The target was the Vibrio phosphorelay protein LuxU: MELINKNKIAHLAQEIGEENVPILLDIFLSELSAYTQKLADQNLPDKIEYLKDISHALKSSAASFGADKLCAKAVDIDSKGKANCIFDEAEEVAAMRALIEETHRCYCHLMD

The starting binder was a nanobody, numbered here straight along its chain: EVQLVESGGGLVQAGGSLRLSCVASGIIDGADWMAWYRQPPGNERDWVATISRARTVYADSVKGRFTVSRDNAKNTLYLQMNSLEPEDTATYYCWDFAGRIWGQGTLVTVSS

Backbone model:
């Protein structure tokens, strides 16, 4: 499973126009940054609920941009949330933060 | 299965306004990213705007005149089009990133 699947980015370019991909990718990267900032915020009152919320959103956005590892993690968390599984908050938040940060870095490098 | 139905198109004079709707039927799972496109007669489909969790982004040609909004309770995406120009004449489509699907389109004709 790839961190970034360039074939999915190419497919997106065919669907929406190549010139629009950088615009939409910039929005996606902004969302990733906001997610990691919120997950790191010690004042966030319910990190598990926030983690479930962003995982639900990431299922489609990460898939569309070819972030396959992030998508797989989001699907896992979303499925567990719908099944009312108990989460190890510290472990799951740390794992998602690390994956989002790695994914963000990789896209920034590709855009340069 | 998600289906998208656009409505609200019609004939309007230059300077006028229209509000388009895009109703998503079925389960709205992961529909945080949606877009409006338009296809002028005899031309390719052009991007108009994208709404995501973080923000809404517009093509330069419609910025300041068009506004995207949505009502999640009604599973509906809106496009408010003001100060319409003959160049805005097109079939308008909505696009759902999660389902990778287009609606059937609604025709907007702006007469001079």
């Amino acid at each position: 499973m790839e961190l970034i699947n360039k074939n999915k980015i190419a497919h997106l370019a065919q669907e929406i126009g190549e010139e629009n991909v950088p615009i939409l990718l910039d929005i996606f990267l902004s969302e990733l940054s906001a997610y990691t900032q919120k997950l790191a915020d010690q004042n966030l009152p319910d990190k598990i609920e926030y983690l479930k919320d962003i995982s639900h959103a990431l299922k489609s956005s990460a898939a569309s941009f070819g972030a396959d590892k992030l998508c797989a993690k989001a699907v896992d968390i979303d499925s567990k949330g719908k099944a009312n599984c108990i989460f190890d908050e510290a472990e799951e938040v740390a794992a998602m933060r690390a994956l989002i940060e790695e994914t963000h870095r990789c896209y920034c490098h590709l855009m340069d | 299965e998600v289906q998208l139905v656009e409505s609200g198109g019609g004939l309007v004079q230059a300077g006028g306004s229209l509000r388009l709707s895009c109703v998503a039927s079925g389960i709205i799972d992961g529909a945080d990213w949606m877009a409006w496109y338009r296809q002028p007669p005899g031309n390719e489909r052009d991007w108009v705007a994208t709404i995501s969790r973080a923000r809404t982004v517009y093509a330069d040609s419609v910025k300041g005149r068009f506004t995207v909004s949505r009502d999640n309770a009604k599973n509906t995406l809106y496009l408010q089009m003001n100060s319409l120009e003959p160049e805005d004449t097109a079939t308008y489509y909505c696009w759902d990133f999660a389902g990778r699907i287009w609606g059937q389109g609604t025709l907007v004709t702006v007469s001079s």

The site was a helical face of LuxU, where hydrophobic residues such as Leu24, Ile27, Phe28 and Phe65 lay between polar ones, including Glu15 and Glu31. All three CDRs and part of the framework touched it. Every structure and binding effect described here was computed, not measured.

The first round changed the binder's Arg53, in CDR2, to Ser. The arginine had formed a salt bridge with target Asp53, rested on Ala57, and hydrogen-bonded to Tyr35 and, through its backbone, Glu31. Affinity was predicted to stay about the same, so Arg53 remained. Serine kept both hydrogen bonds, which suggested that the salt bridge had been worth little.

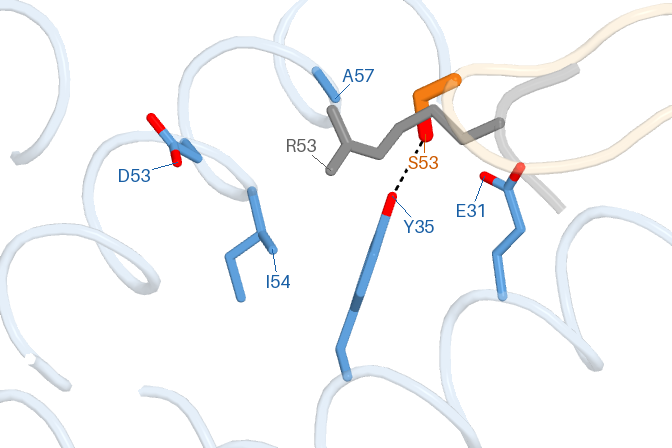
Arg53 to Ser, with the old side chain in gray, the new one in orange, and target Glu31, Tyr35, Asp53, Ile54 and Ala57 in blue. These views use one predicted model apiece and draw its polar contacts as dashes; the text follows the consensus of the predictions, so the two can differ.

Next the same arginine, with its largely polar contacts, became Phe. This raised predicted binding and gave a new best design. The ring kept the backbone bond to Glu31 and lay against target Tyr35, Asp53, Ile54 and Ala57. A broad nonpolar face apparently suited this patch better than a flexible, charged chain.

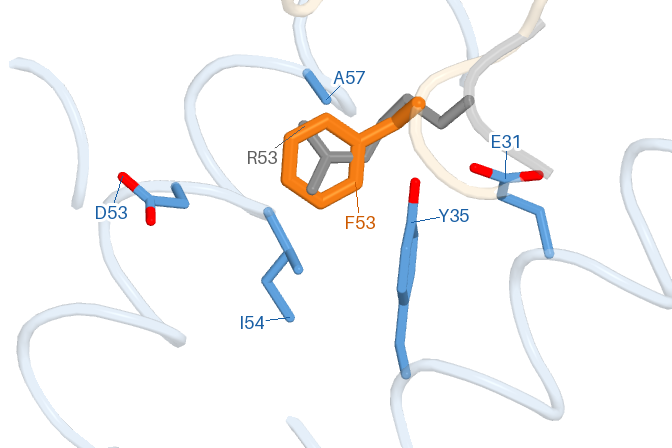
Arg53 to Phe, beside target Glu31, Tyr35, Asp53, Ile54 and Ala57.

Phe53, spanning that patch, was then changed to Leu. The estimated affinity was lower than that of the best design so far. Leucine still met target Tyr35 and Ile54 but missed Asp53 and Ala57, so hydrophobicity alone did not seem sufficient.

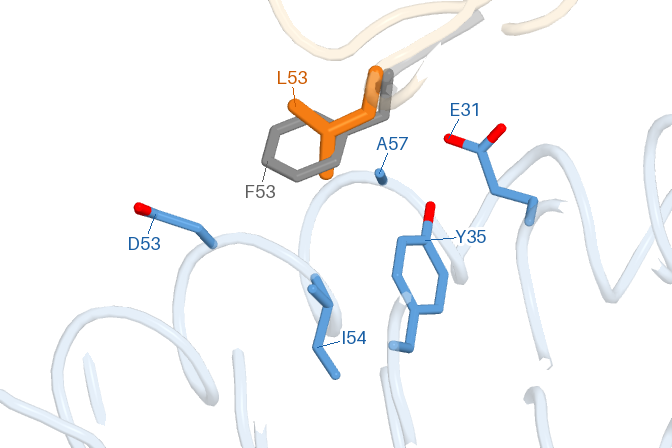
Phe53 to Leu, near target Tyr35, Asp53, Ile54 and Ala57.

In CDR3, Arg100 to Thr replaced a side chain that lay along target Glu15 and formed a salt bridge with it. The modelled binder underperformed the best design so far, and Arg100 stayed. Threonine found no lasting contact, and the binder's Trp95 shifted from Glu15 to Leu12. Losing touch with Glu15 was the likely cost.

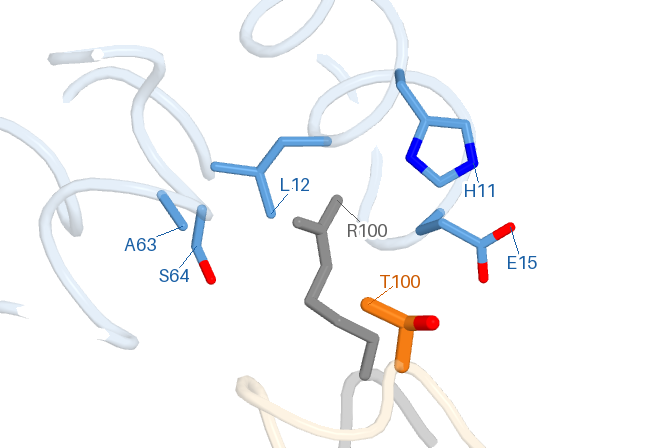
Arg100 to Thr, with target His11, Leu12, Glu15 and Ser64.

Phe53 to Tyr added a hydroxyl to the ring lying on target Tyr35, Asp53, Ile54 and Ala57. Predicted affinity barely moved, and Phe was retained. Tyrosine covered the same residues, though without the backbone bond to Glu31, so the ring was probably what counted.

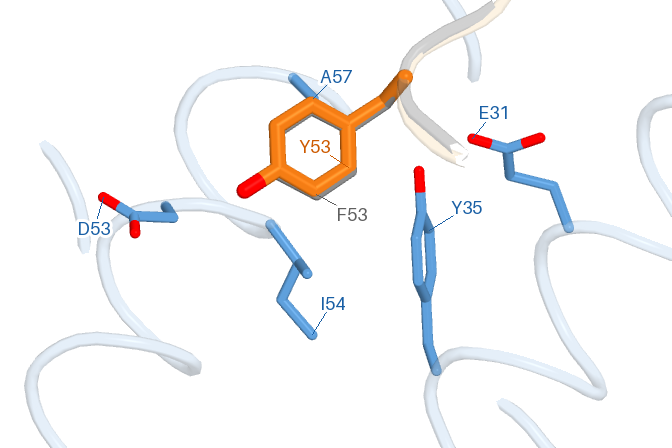
Phe53 to Tyr, alongside target Glu31, Tyr35, Asp53, Ile54 and Ala57.

The following round took Phe53 to Asn, putting a small amide on the same patch. This lowered computed binding. Asparagine held the backbone bond to target Glu31 but otherwise touched only Ala57, presumably leaving too much surface uncovered.

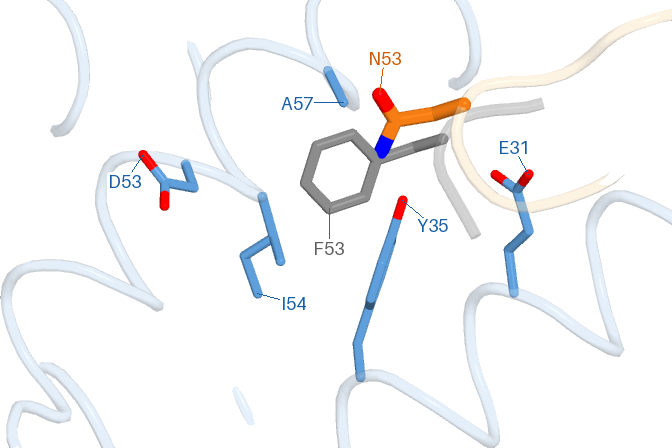
Phe53 to Asn, facing target Glu31, Tyr35, Ile54 and Ala57.

Next door, the binder's Ala54, whose backbone hydrogen-bonded to target Glu31, became Asp. Its estimated affinity was close to that of the best design so far, and Ala stayed. The bond disappeared and the new carboxylate sat near that of Glu31. Both changes looked unfavorable, so the contacts did not explain the tolerance.

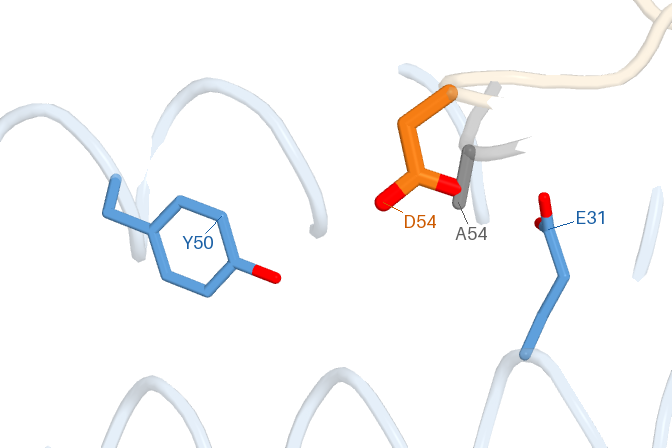
Ala54 to Asp, with target Glu31 and Tyr50.

One round combined Trp33 to Phe in CDR1 with Val57 to Ala in CDR2. The tryptophan had touched target Ile27, Phe28, Glu31, Ser61 and Phe65, and the valine Ile27. The pair was predicted to underperform the best design so far. The new alanine still reached Ile27, but Phe33 kept only Phe28 and Ser61. The smaller ring plausibly underfilled this hydrophobic center, although neither mutation was tried alone.

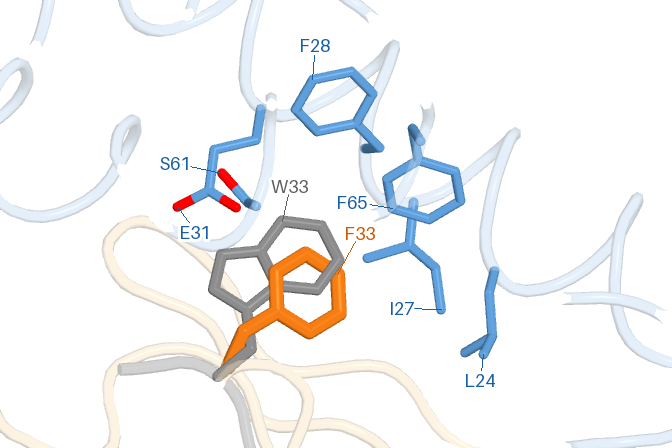
Trp33 to Phe, among target Leu24, Ile27, Phe28, Glu31, Ser61 and Phe65.

Also in CDR1, Ala31, which rested on target Ala57, was changed to Trp. Affinity was expected to fall. The indole made no steady contact with LuxU, and the binder's Asp29 lost its hydrogen bond to His56 while gaining a salt bridge to Lys82. The bulk seemed to have rearranged the loop's contacts without adding any packing of its own.

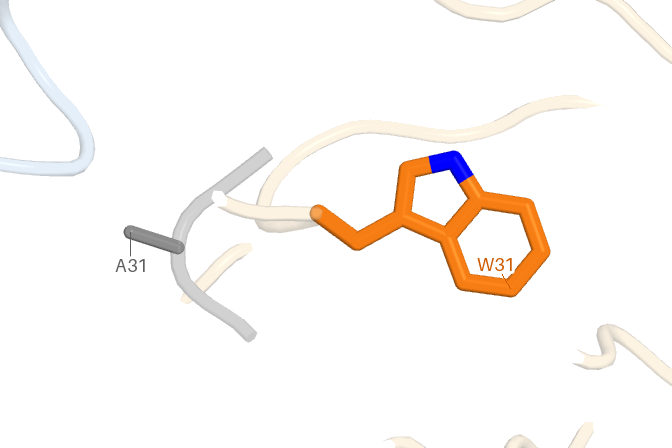
Ala31 to Trp, with the old binder laid onto the new pose and no target residue near enough to draw.

Two CDR3 mutations then came together, Phe97 to Leu and Arg100 to Tyr. The phenylalanine had leaned on target Leu24, and the arginine had paired with Glu15. Introducing them strengthened predicted binding, and both were carried forward. Leu97 settled against Ser61, Ser64 and Phe65, with a backbone hydrogen bond to Ser64. Tyr100 spread over His11, Leu12, Glu15 and Ser64 and hydrogen-bonded to the Ser64 backbone, while the binder's Trp33 picked up Leu24. Wider packing probably outweighed the lost salt bridge, but neither mutation could be credited separately.

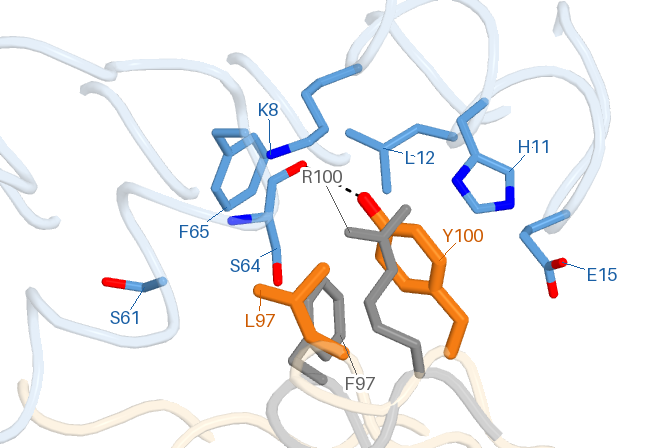
Phe97 to Leu and Arg100 to Tyr, against target His11, Leu12, Glu15, Ser61, Ser64 and Phe65.

Back in CDR2, Arg55 was changed to Leu. The arginine had begun in a salt bridge with target Asp26, but by now only hydrogen-bonded to Ser30. The variant's affinity was estimated to be higher, making it the best design so far. Leucine packed against Ser30 and Glu31. Even polar residues offer carbon atoms to lie on, and covering them was likely worth more than one hydrogen bond from a mobile arginine.

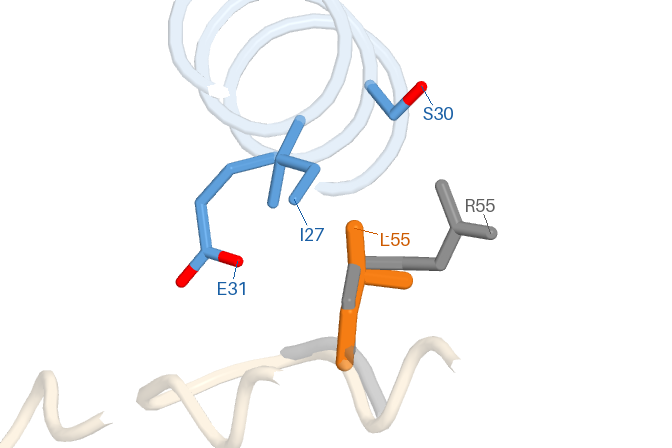
Arg55 to Leu, next to target Ile27, Ser30 and Glu31.

Ala98 to Leu enlarged a CDR3 residue that only grazed target Ser60 and Ser64. In the prediction it fell short of the best design so far. Leucine did make contact with Ser60, so the contacts offered no clear reason. The small polar serines may simply have been a poor bed for it.

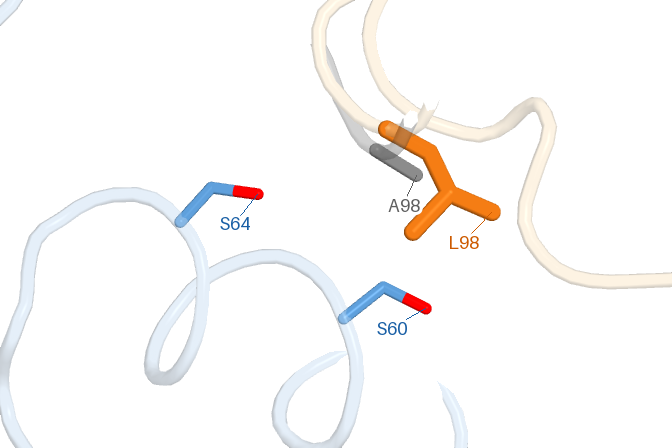
Ala98 to Leu, by target Ser60 and Ser64.

Tyr100, lying across target His11, Leu12, Glu15 and Ser64, next became Asp. Predicted affinity stayed roughly level, and Tyr was kept. Aspartate hydrogen-bonded to His11 and touched both His11 and Glu15, despite sharing the latter's charge. Neither a ring nor a positive charge seemed essential here. What Arg, Tyr and Asp had in common, and Thr lacked, was steady contact with this helix.

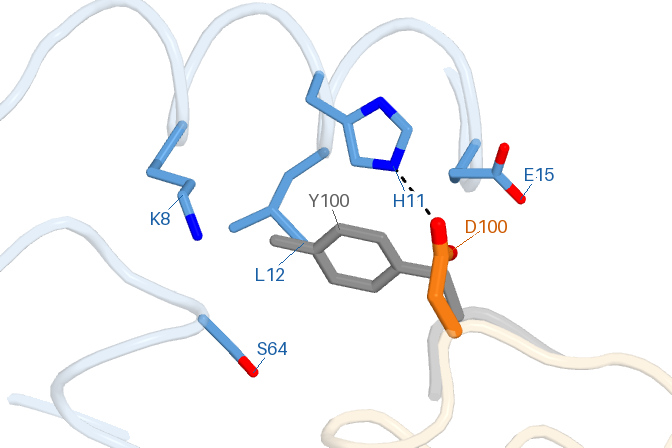
Tyr100 to Asp, with target His11, Leu12, Glu15 and Ser64.

Phe53 to Ile put a branched aliphatic chain in place of the ring on target Tyr35, Asp53, Ile54 and Ala57. This weakened modelled binding. Isoleucine kept all of these but Asp53, yet the backbone bonds from binder positions 53 and 54 to Glu31 were lost, as were Trp33's contacts with Phe28 and Glu31. Branching near the backbone may have unseated the loop.

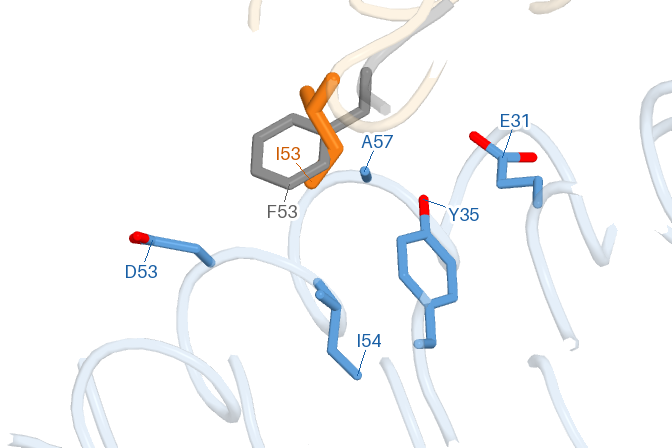
Phe53 to Ile, near target Glu31, Tyr35, Asp53, Ile54 and Ala57.

At the base of CDR2, the binder's Thr50, which sat against target Ile27, was changed to Ala. The estimated affinity was far below that of the best design so far. Alanine scarcely reached Ile27, and although Trp33 gained a hydrogen bond to Glu31, Phe53 and Ala54 both lost their backbone bonds to it. The threonine's modest contact may have been positioning the whole loop.

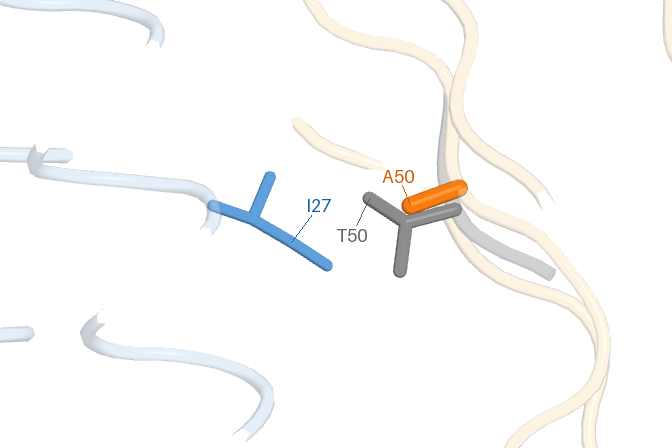
Thr50 to Ala, opposite target Ile27.

Thr50 to His placed a larger residue against the same target Ile27. The binder was computed to underperform the best design so far. Histidine kept that contact and, along with Trp33, hydrogen-bonded to Glu31, but the same two backbone bonds disappeared. With a smaller and a larger residue both breaking them, threonine appeared to be the size that let CDR2 sit closely on Glu31.

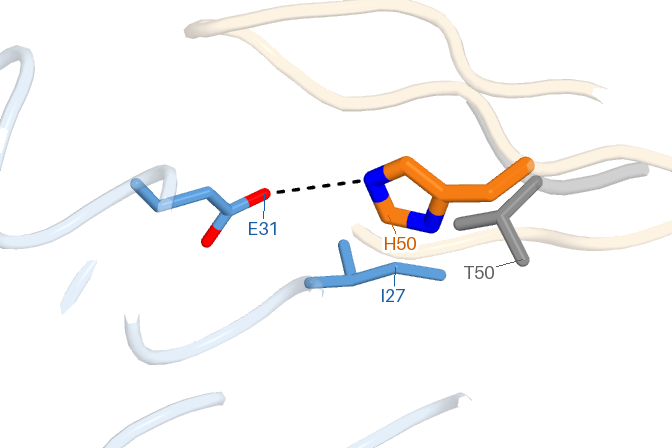
Thr50 to His, with target Ile27 and Glu31.

The best design overall carried Arg53 to Phe, Arg55 to Leu, Phe97 to Leu and Arg100 to Tyr. It was predicted to bind far better than the starting nanobody, with a confidently modelled interface: EVQLVESGGGLVQAGGSLRLSCVASGIIDGADWMAWYRQPPGNERDWVATISFALTVYADSVKGRFTVSRDNAKNTLYLQMNSLEPEDTATYYCWDLAGYIWGQGTLVTVSS

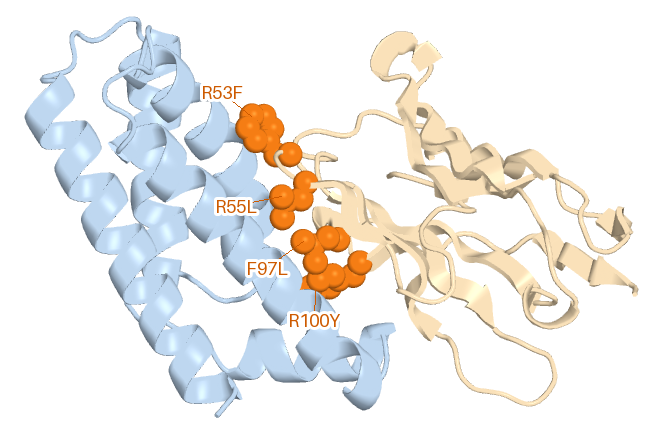
The final complex, with the target in pale blue, the binder in pale orange and the side chains that differ from the start as orange spheres.

The predictions favored broad packing on this face of LuxU over salt bridges. In CDR2 they favored Phe or Tyr at binder position 53 to cover target Tyr35, Asp53, Ile54 and Ala57, Leu at 55 against Ser30 and Glu31, and Thr at 50 on Ile27, with the loop's backbone bonded to Glu31. Trp33 filled the hydrophobic center at Leu24, Ile27, Phe28 and Phe65, flanked by the binder's untested Tyr37, Trp47 and Trp95. In CDR3 they favored Leu97 near target Ser64 and Phe65, together with a residue at 100 that engaged His11 and Glu15, as Tyr and Asp both did. They argued against Leu, Ile or Asn at binder position 53, Ala or His at 50, Thr at 100, shrinking 33 and 57 together, and bulky replacements for the alanines at 31 and 98.